The target is a DUF7674 domain-containing protein from unclassified Bacteroidota.

Target sequence: METRIHKALYQWFPDAFSDDKKSVIESDYITLRRLAKYEIKLINGNCENKTEPFKIINLLYSEGSLYEKNTIENEFLKVIASEEKSMTLQEHLNLMPEALRSIYLKVILQN

Starting nanobody, numbered sequentially along the chain: QVQLQESGGGLVQPGGSLRLSCAASGTDHVPPLLGWYRQAPGKERELVASIVLDGLAYYAESVEGRFTISRDNVKNTLYLQMNSLKPEDTAMYYCRDRFENSWGQGTQVTVSS

All structures and mutation effects described here come from computational prediction, not from measurement.

Q: What does Tyr58Trp + Phe99Val do to the starting nanobody?

A: Predicted affinity decreases. The binder's Tyr58 originally touches the target's Lys106, while Phe99, in CDR3, lies against target residues Glu84, Lys85, Ser86 and Leu89. Valine may be too small to cover that patch, but the variant cannot be placed reliably, so its contacts are unknown.

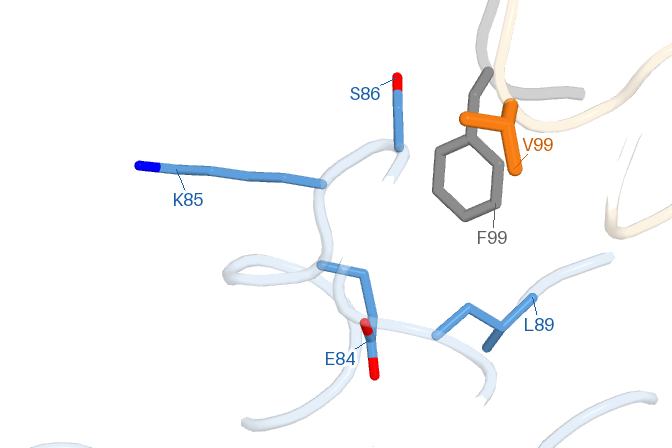
Phe99Val beside target Glu84, Lys85, Ser86 and Leu89, with the old side chain gray, the new one orange and target residues blue. In every panel, a dashed line is a polar contact in that particular model; the text follows the consensus of the predictions, so the two can differ.

Q: How does Pro32His + Arg98Phe + Phe99Ser fare?

A: It is predicted to diminish binding, and its position is uncertain. In the starting binder, Pro32 in CDR1 touches target Ser86, and Arg98 in CDR3 hydrogen-bonds to the backbone of target Ile108. Disturbing either could matter, as could losing the ring at 99.

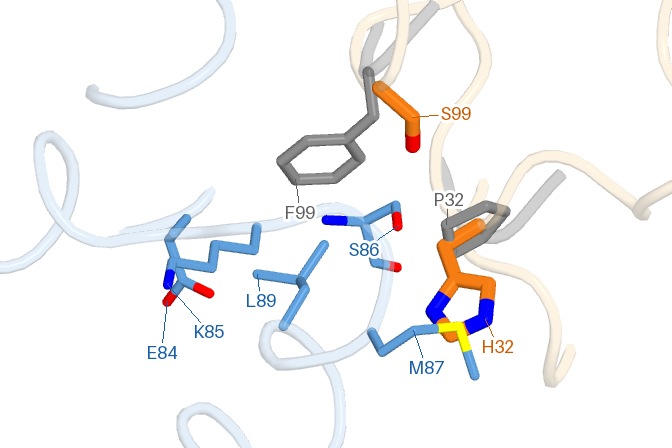
Phe99Ser and Pro32His near target Glu84, Lys85, Ser86 and Leu89.

Q: What about Pro32Val + Tyr58Ser + Phe99Gln?

A: Predicted affinity is lower. Two aromatic residues turn polar, plausibly giving up buried surface against the target's Leu89 and Lys106, though there is no dependable model to check.

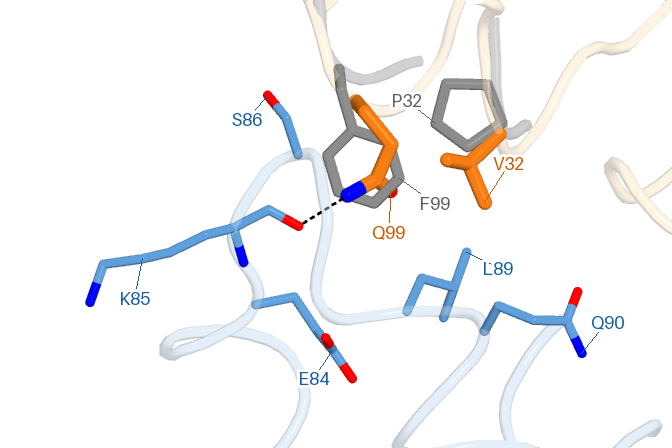
Phe99Gln and Pro32Val near target Glu84, Lys85, Ser86 and Leu89.

Q: What comes of Leu33Pro + Arg96Lys + Arg98Met?

A: This is predicted to be severely damaging, leaving the binding mode unresolved. The binder's Leu33 normally nestles among target Leu89, Leu105 and Leu109. Proline has less reach and may distort CDR1, while methionine lacks Arg98's hydrogen-bonding tip. Arg96 only grazed the target.

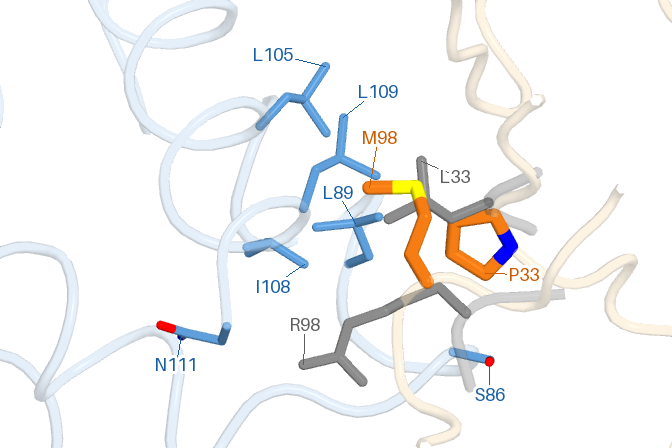
Arg98Met and Leu33Pro near target Leu89, Leu105, Ile108 and Leu109.

Q: How does Leu33Val + Leu56Ile compare?

A: Predicted affinity decreases, with no clear placement. The binder's Leu56, in CDR2, had rested on target Leu93, Arg101 and Leu105. Both replacements remain hydrophobic but branch closer to the backbone, which suggests that shape matters at one or both sites.

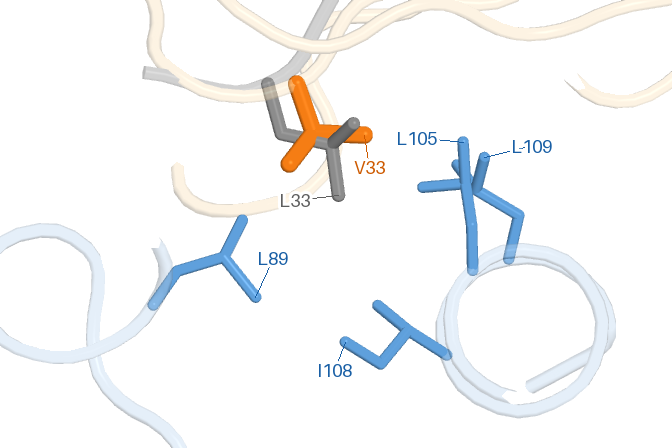
Leu33Val near target Leu89, Leu105, Ile108 and Leu109.

Q: And Pro32Tyr + Leu33Val + Phe99Lys?

A: The trio is predicted to diminish binding. Tyrosine may crowd target Ser86, valine shortens the reach toward the target's leucines, and lysine brings a charge near target Lys85. The modelled complex is too uncertain to separate these possibilities.

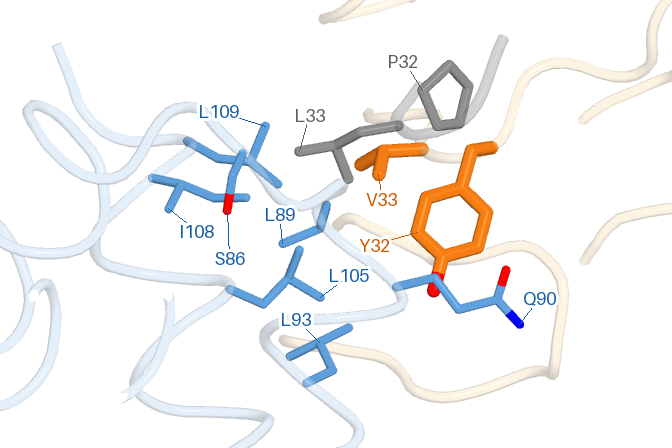
Leu33Val and Pro32Tyr near target Ser86, Leu89, Leu105 and Leu109.

Q: What happens with Leu33Thr + Tyr58Leu + Phe99Met?

A: Predicted affinity is lower, again without a trustworthy structure. Threonine offers a hydroxyl to the target's oily leucine cluster, and flexible methionine may be a poor substitute for a flat ring.

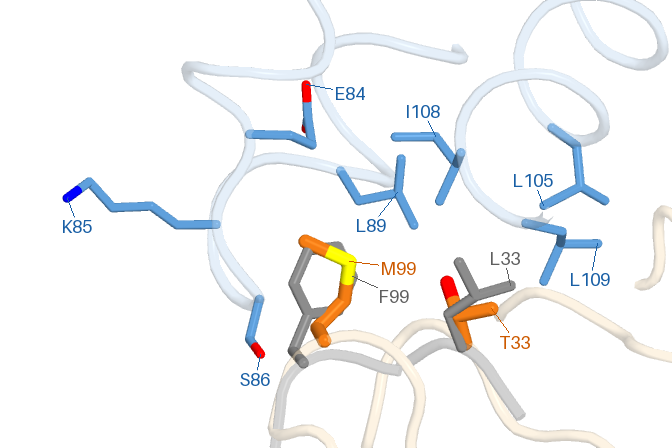
Phe99Met and Leu33Thr near target Glu84, Ser86, Leu89, Leu105 and Leu109.

Q: Where does Leu33Pro + Leu56Gln lead?

A: Predicted affinity decreases sharply, and no convincing arrangement emerges. Both binder leucines touched target Leu105, so the pair probably strips away much of the hydrophobic core. The starting design remains the running best.

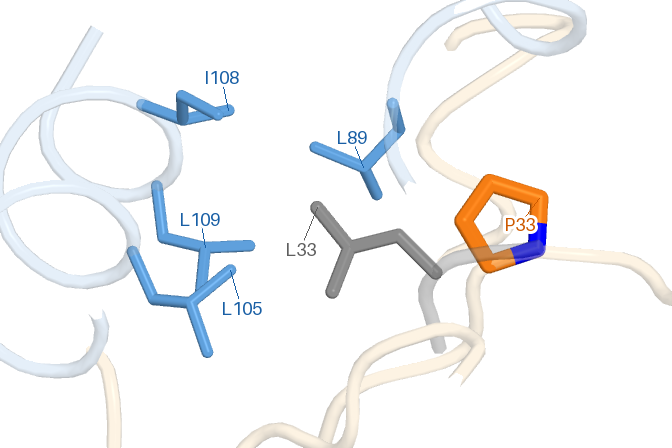
Leu33Pro, laid onto the earlier design's pose, near target Leu89, Leu105, Ile108 and Leu109.

Q: What is the effect of Pro32Ala + Val52Thr?

A: Predicted affinity increases, and this variant becomes the running best. Ala32 keeps the contact with target Ser86. In CDR2, Val52 touched target Leu89, Leu93 and Leu105, whereas Thr52 retains only Leu105. The binder's Asp54 also loses its hydrogen bond to target Gln90. These contacts do not explain the gain, though removing proline might let CDR1 settle more comfortably.

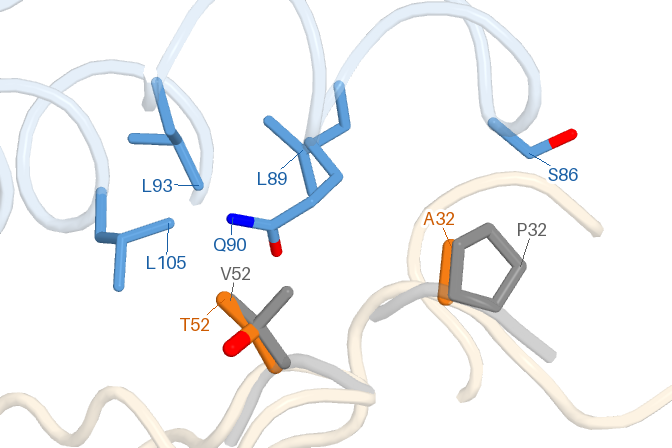
Val52Thr and Pro32Ala near target Ser86, Leu89, Leu93 and Leu105.

Q: On this background, what does Leu33Gln + Leu56Glu + Phe99Tyr do?

A: It is predicted to be highly damaging, and the nanobody cannot be positioned with confidence. Polar groups replace two leucines that faced largely hydrophobic target surface. Even with target Arg101 nearby, glutamate seems a poor trade, although the extra hydroxyl at 99 could also contribute.

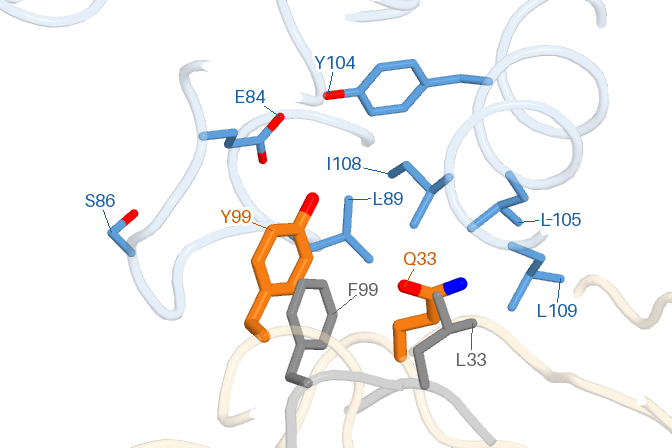
Phe99Tyr and Leu33Gln near target Glu84, Ser86, Leu89, Leu105 and Leu109.

Q: How about Leu33Asn + Arg98Thr?

A: Predicted affinity is lower. Asn33 only skims the three target leucines that Leu33 pressed against. Thr98 loses arginine's hydrogen bonds to the backbones of target Ile108 and Asn111, and hardly reaches Leu109. The binder's Tyr37 also loses its bond to the Leu109 backbone, while Tyr58 gains contact with that residue. Both replacements look too short and polar for this surface.

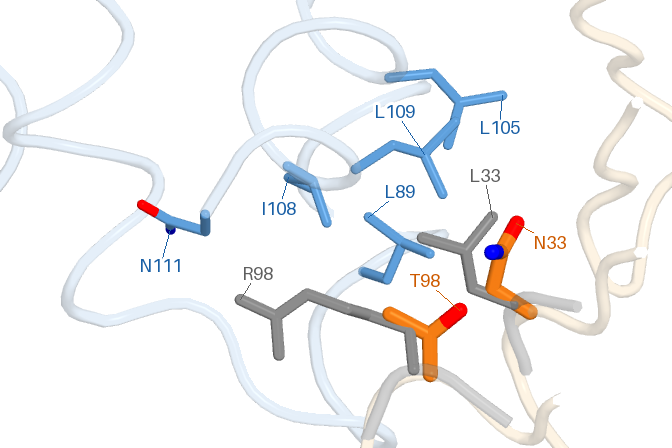
Leu33Asn and Arg98Thr near target Leu89, Leu105, Ile108, Leu109 and Asn111.

Q: What follows from Ala32Ser + Tyr58Val?

A: The pair is predicted to boost binding greatly, making it the new running best. Ser32 keeps alanine's contact with target Ser86 and adds hydrogen bonds to its side chain and backbone. Tyr58 touched only target Lys106, but Val58 meets Ser102, Leu105 and Lys106. A compact hydrophobic side chain may sit more snugly against this helix, though either mutation could drive the gain.

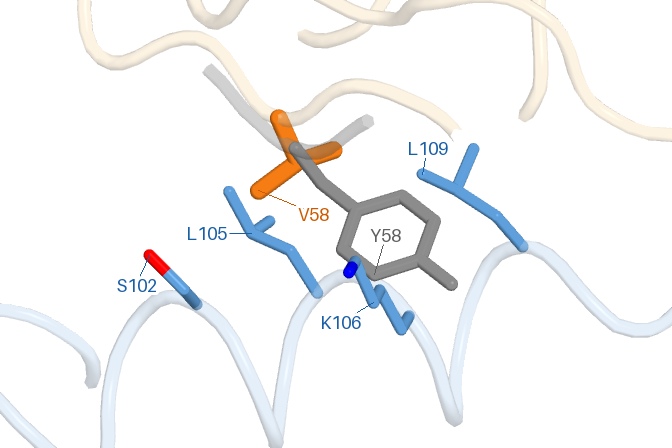
Tyr58Val near target Ser102, Leu105, Lys106 and Leu109.

Q: What does Leu33Ile + Thr52Asn change?

A: Predicted affinity decreases steeply. Ile33 holds on to target Leu105 and Leu109 but loses Leu89. Asn52 trades threonine's contact with Leu105 for a hydrogen bond to target Gln90. The new polar bond apparently cannot make up for the thinner hydrophobic packing.

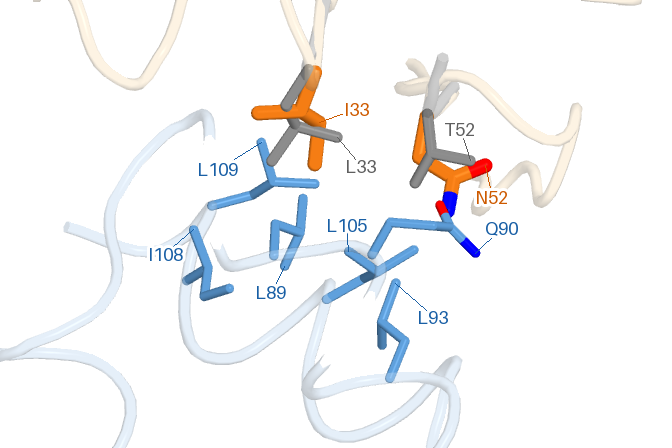
Leu33Ile and Thr52Asn near target Leu89, Gln90, Leu105 and Leu109.

Q: What is the result of Ser32Ala + Leu53Ala + Val58Tyr?

A: It is predicted to diminish binding. Ala32 gives up both hydrogen bonds to target Ser86, and Tyr58 touches target Ser102 and Lys106 but misses Leu105. The binder's Leu33 picks up target Ile108, while position 53 makes no consistent contact before or after. Both earlier mutations are reversed together, so their effects remain entangled.

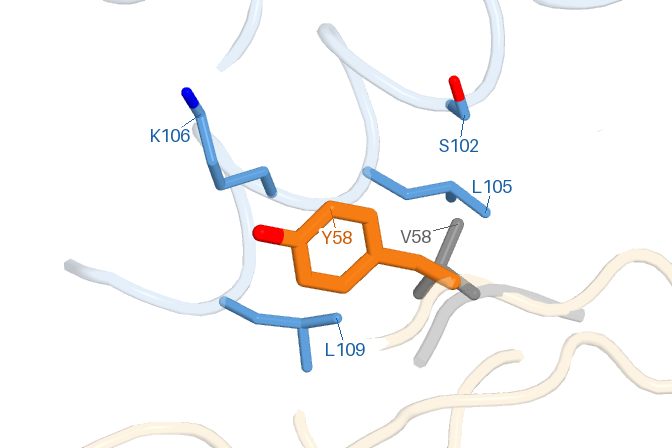
Val58Tyr near target Ser102, Leu105, Lys106 and Leu109.

Q: How does Ser32Ala + Asp54Gly + Arg98Tyr turn out?

A: Predicted affinity is higher, and this becomes the running best. Tyr98 preserves arginine's contact and backbone hydrogen bond with target Ile108 and adds contact with Leu109, perhaps because a ring covers these hydrophobic residues well. Gly54 largely lets go of target Gln90.

Ala32 again forfeits the bonds to target Ser86, and the binder's Tyr37 and Arg96 lose theirs to the backbones of target Leu109 and Asn111. Those bonds therefore look dispensable here. This hints that Val58 mattered in the earlier gain, although no variant isolates it.

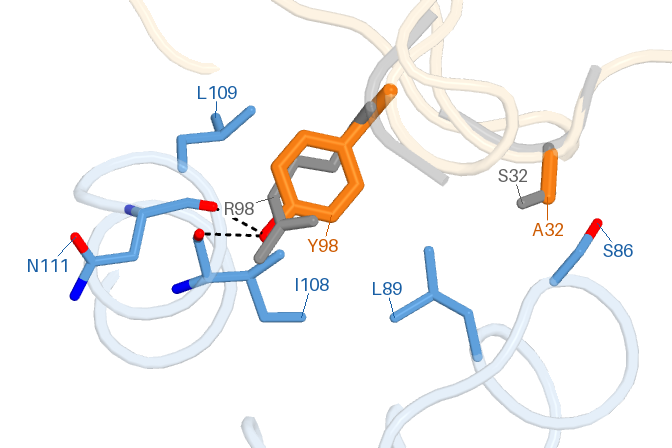
Arg98Tyr and Ser32Ala near target Ser86, Ile108, Leu109 and Asn111.

Q: What about Ala32Ile + Ser50Arg?

A: Predicted affinity is much lower, and the binding mode becomes uncertain. The binder's small Ala32 and Ser50 sat against target Ser86 and Leu109, respectively. Larger side chains may not fit, and arginine would put a charge beside a leucine.

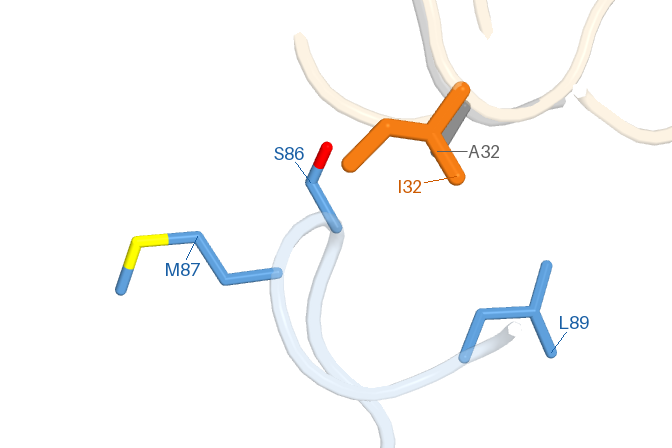
Ala32Ile, laid onto the earlier design's pose, near target Ser86, Met87 and Leu89.

The best design overall carries Pro32Ala + Val52Thr + Asp54Gly + Tyr58Val + Arg98Tyr. Its predicted affinity is far higher than the starting nanobody's, and its interface is modelled with confidence.

Final sequence: QVQLQESGGGLVQPGGSLRLSCAASGTDHVPALLGWYRQAPGKERELVASITLGGLAVYAESVEGRFTISRDNVKNTLYLQMNSLKPEDTAMYYCRDYFENSWGQGTQVTVSS

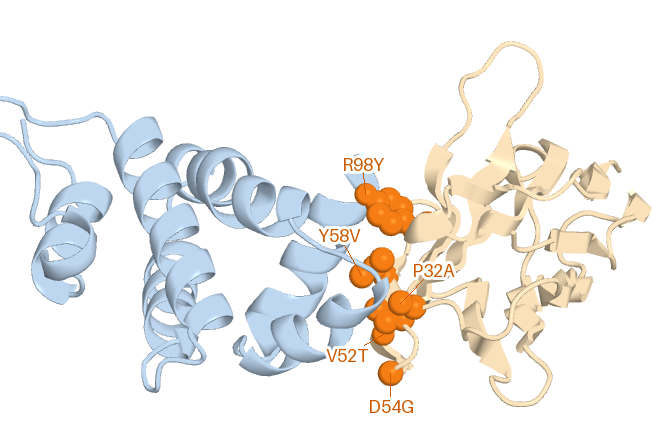
The final complex, with the target pale blue, the binder pale orange and side chains that differ from the start as orange spheres.

The predictions favor a binder that covers the target's helical patch of Leu89, Leu93, Leu105, Ile108 and Leu109 with well-fitted hydrophobic side chains. Binder Leu33 sits at its center, Leu56 reaches target Leu93 and Arg101, and Phe99 covers target Glu84 through Ser86 along with Leu89. Every variant replacing one of these three has lower predicted affinity, though always alongside other mutations.

Around that core, the favored binder has alanine or serine at 32, compact Thr52 and Val58 against target Leu105, and Leu47 and small Ser50 against target Leu109. At 98 it has a tyrosine that both covers target Ile108 and bonds to its backbone, while 54 can be glycine. The predictions argue against proline, polar or beta-branched residues at 33, polar residues at 56, bulk at 32 or 50, and giving up hydrophobic contact to gain a hydrogen bond.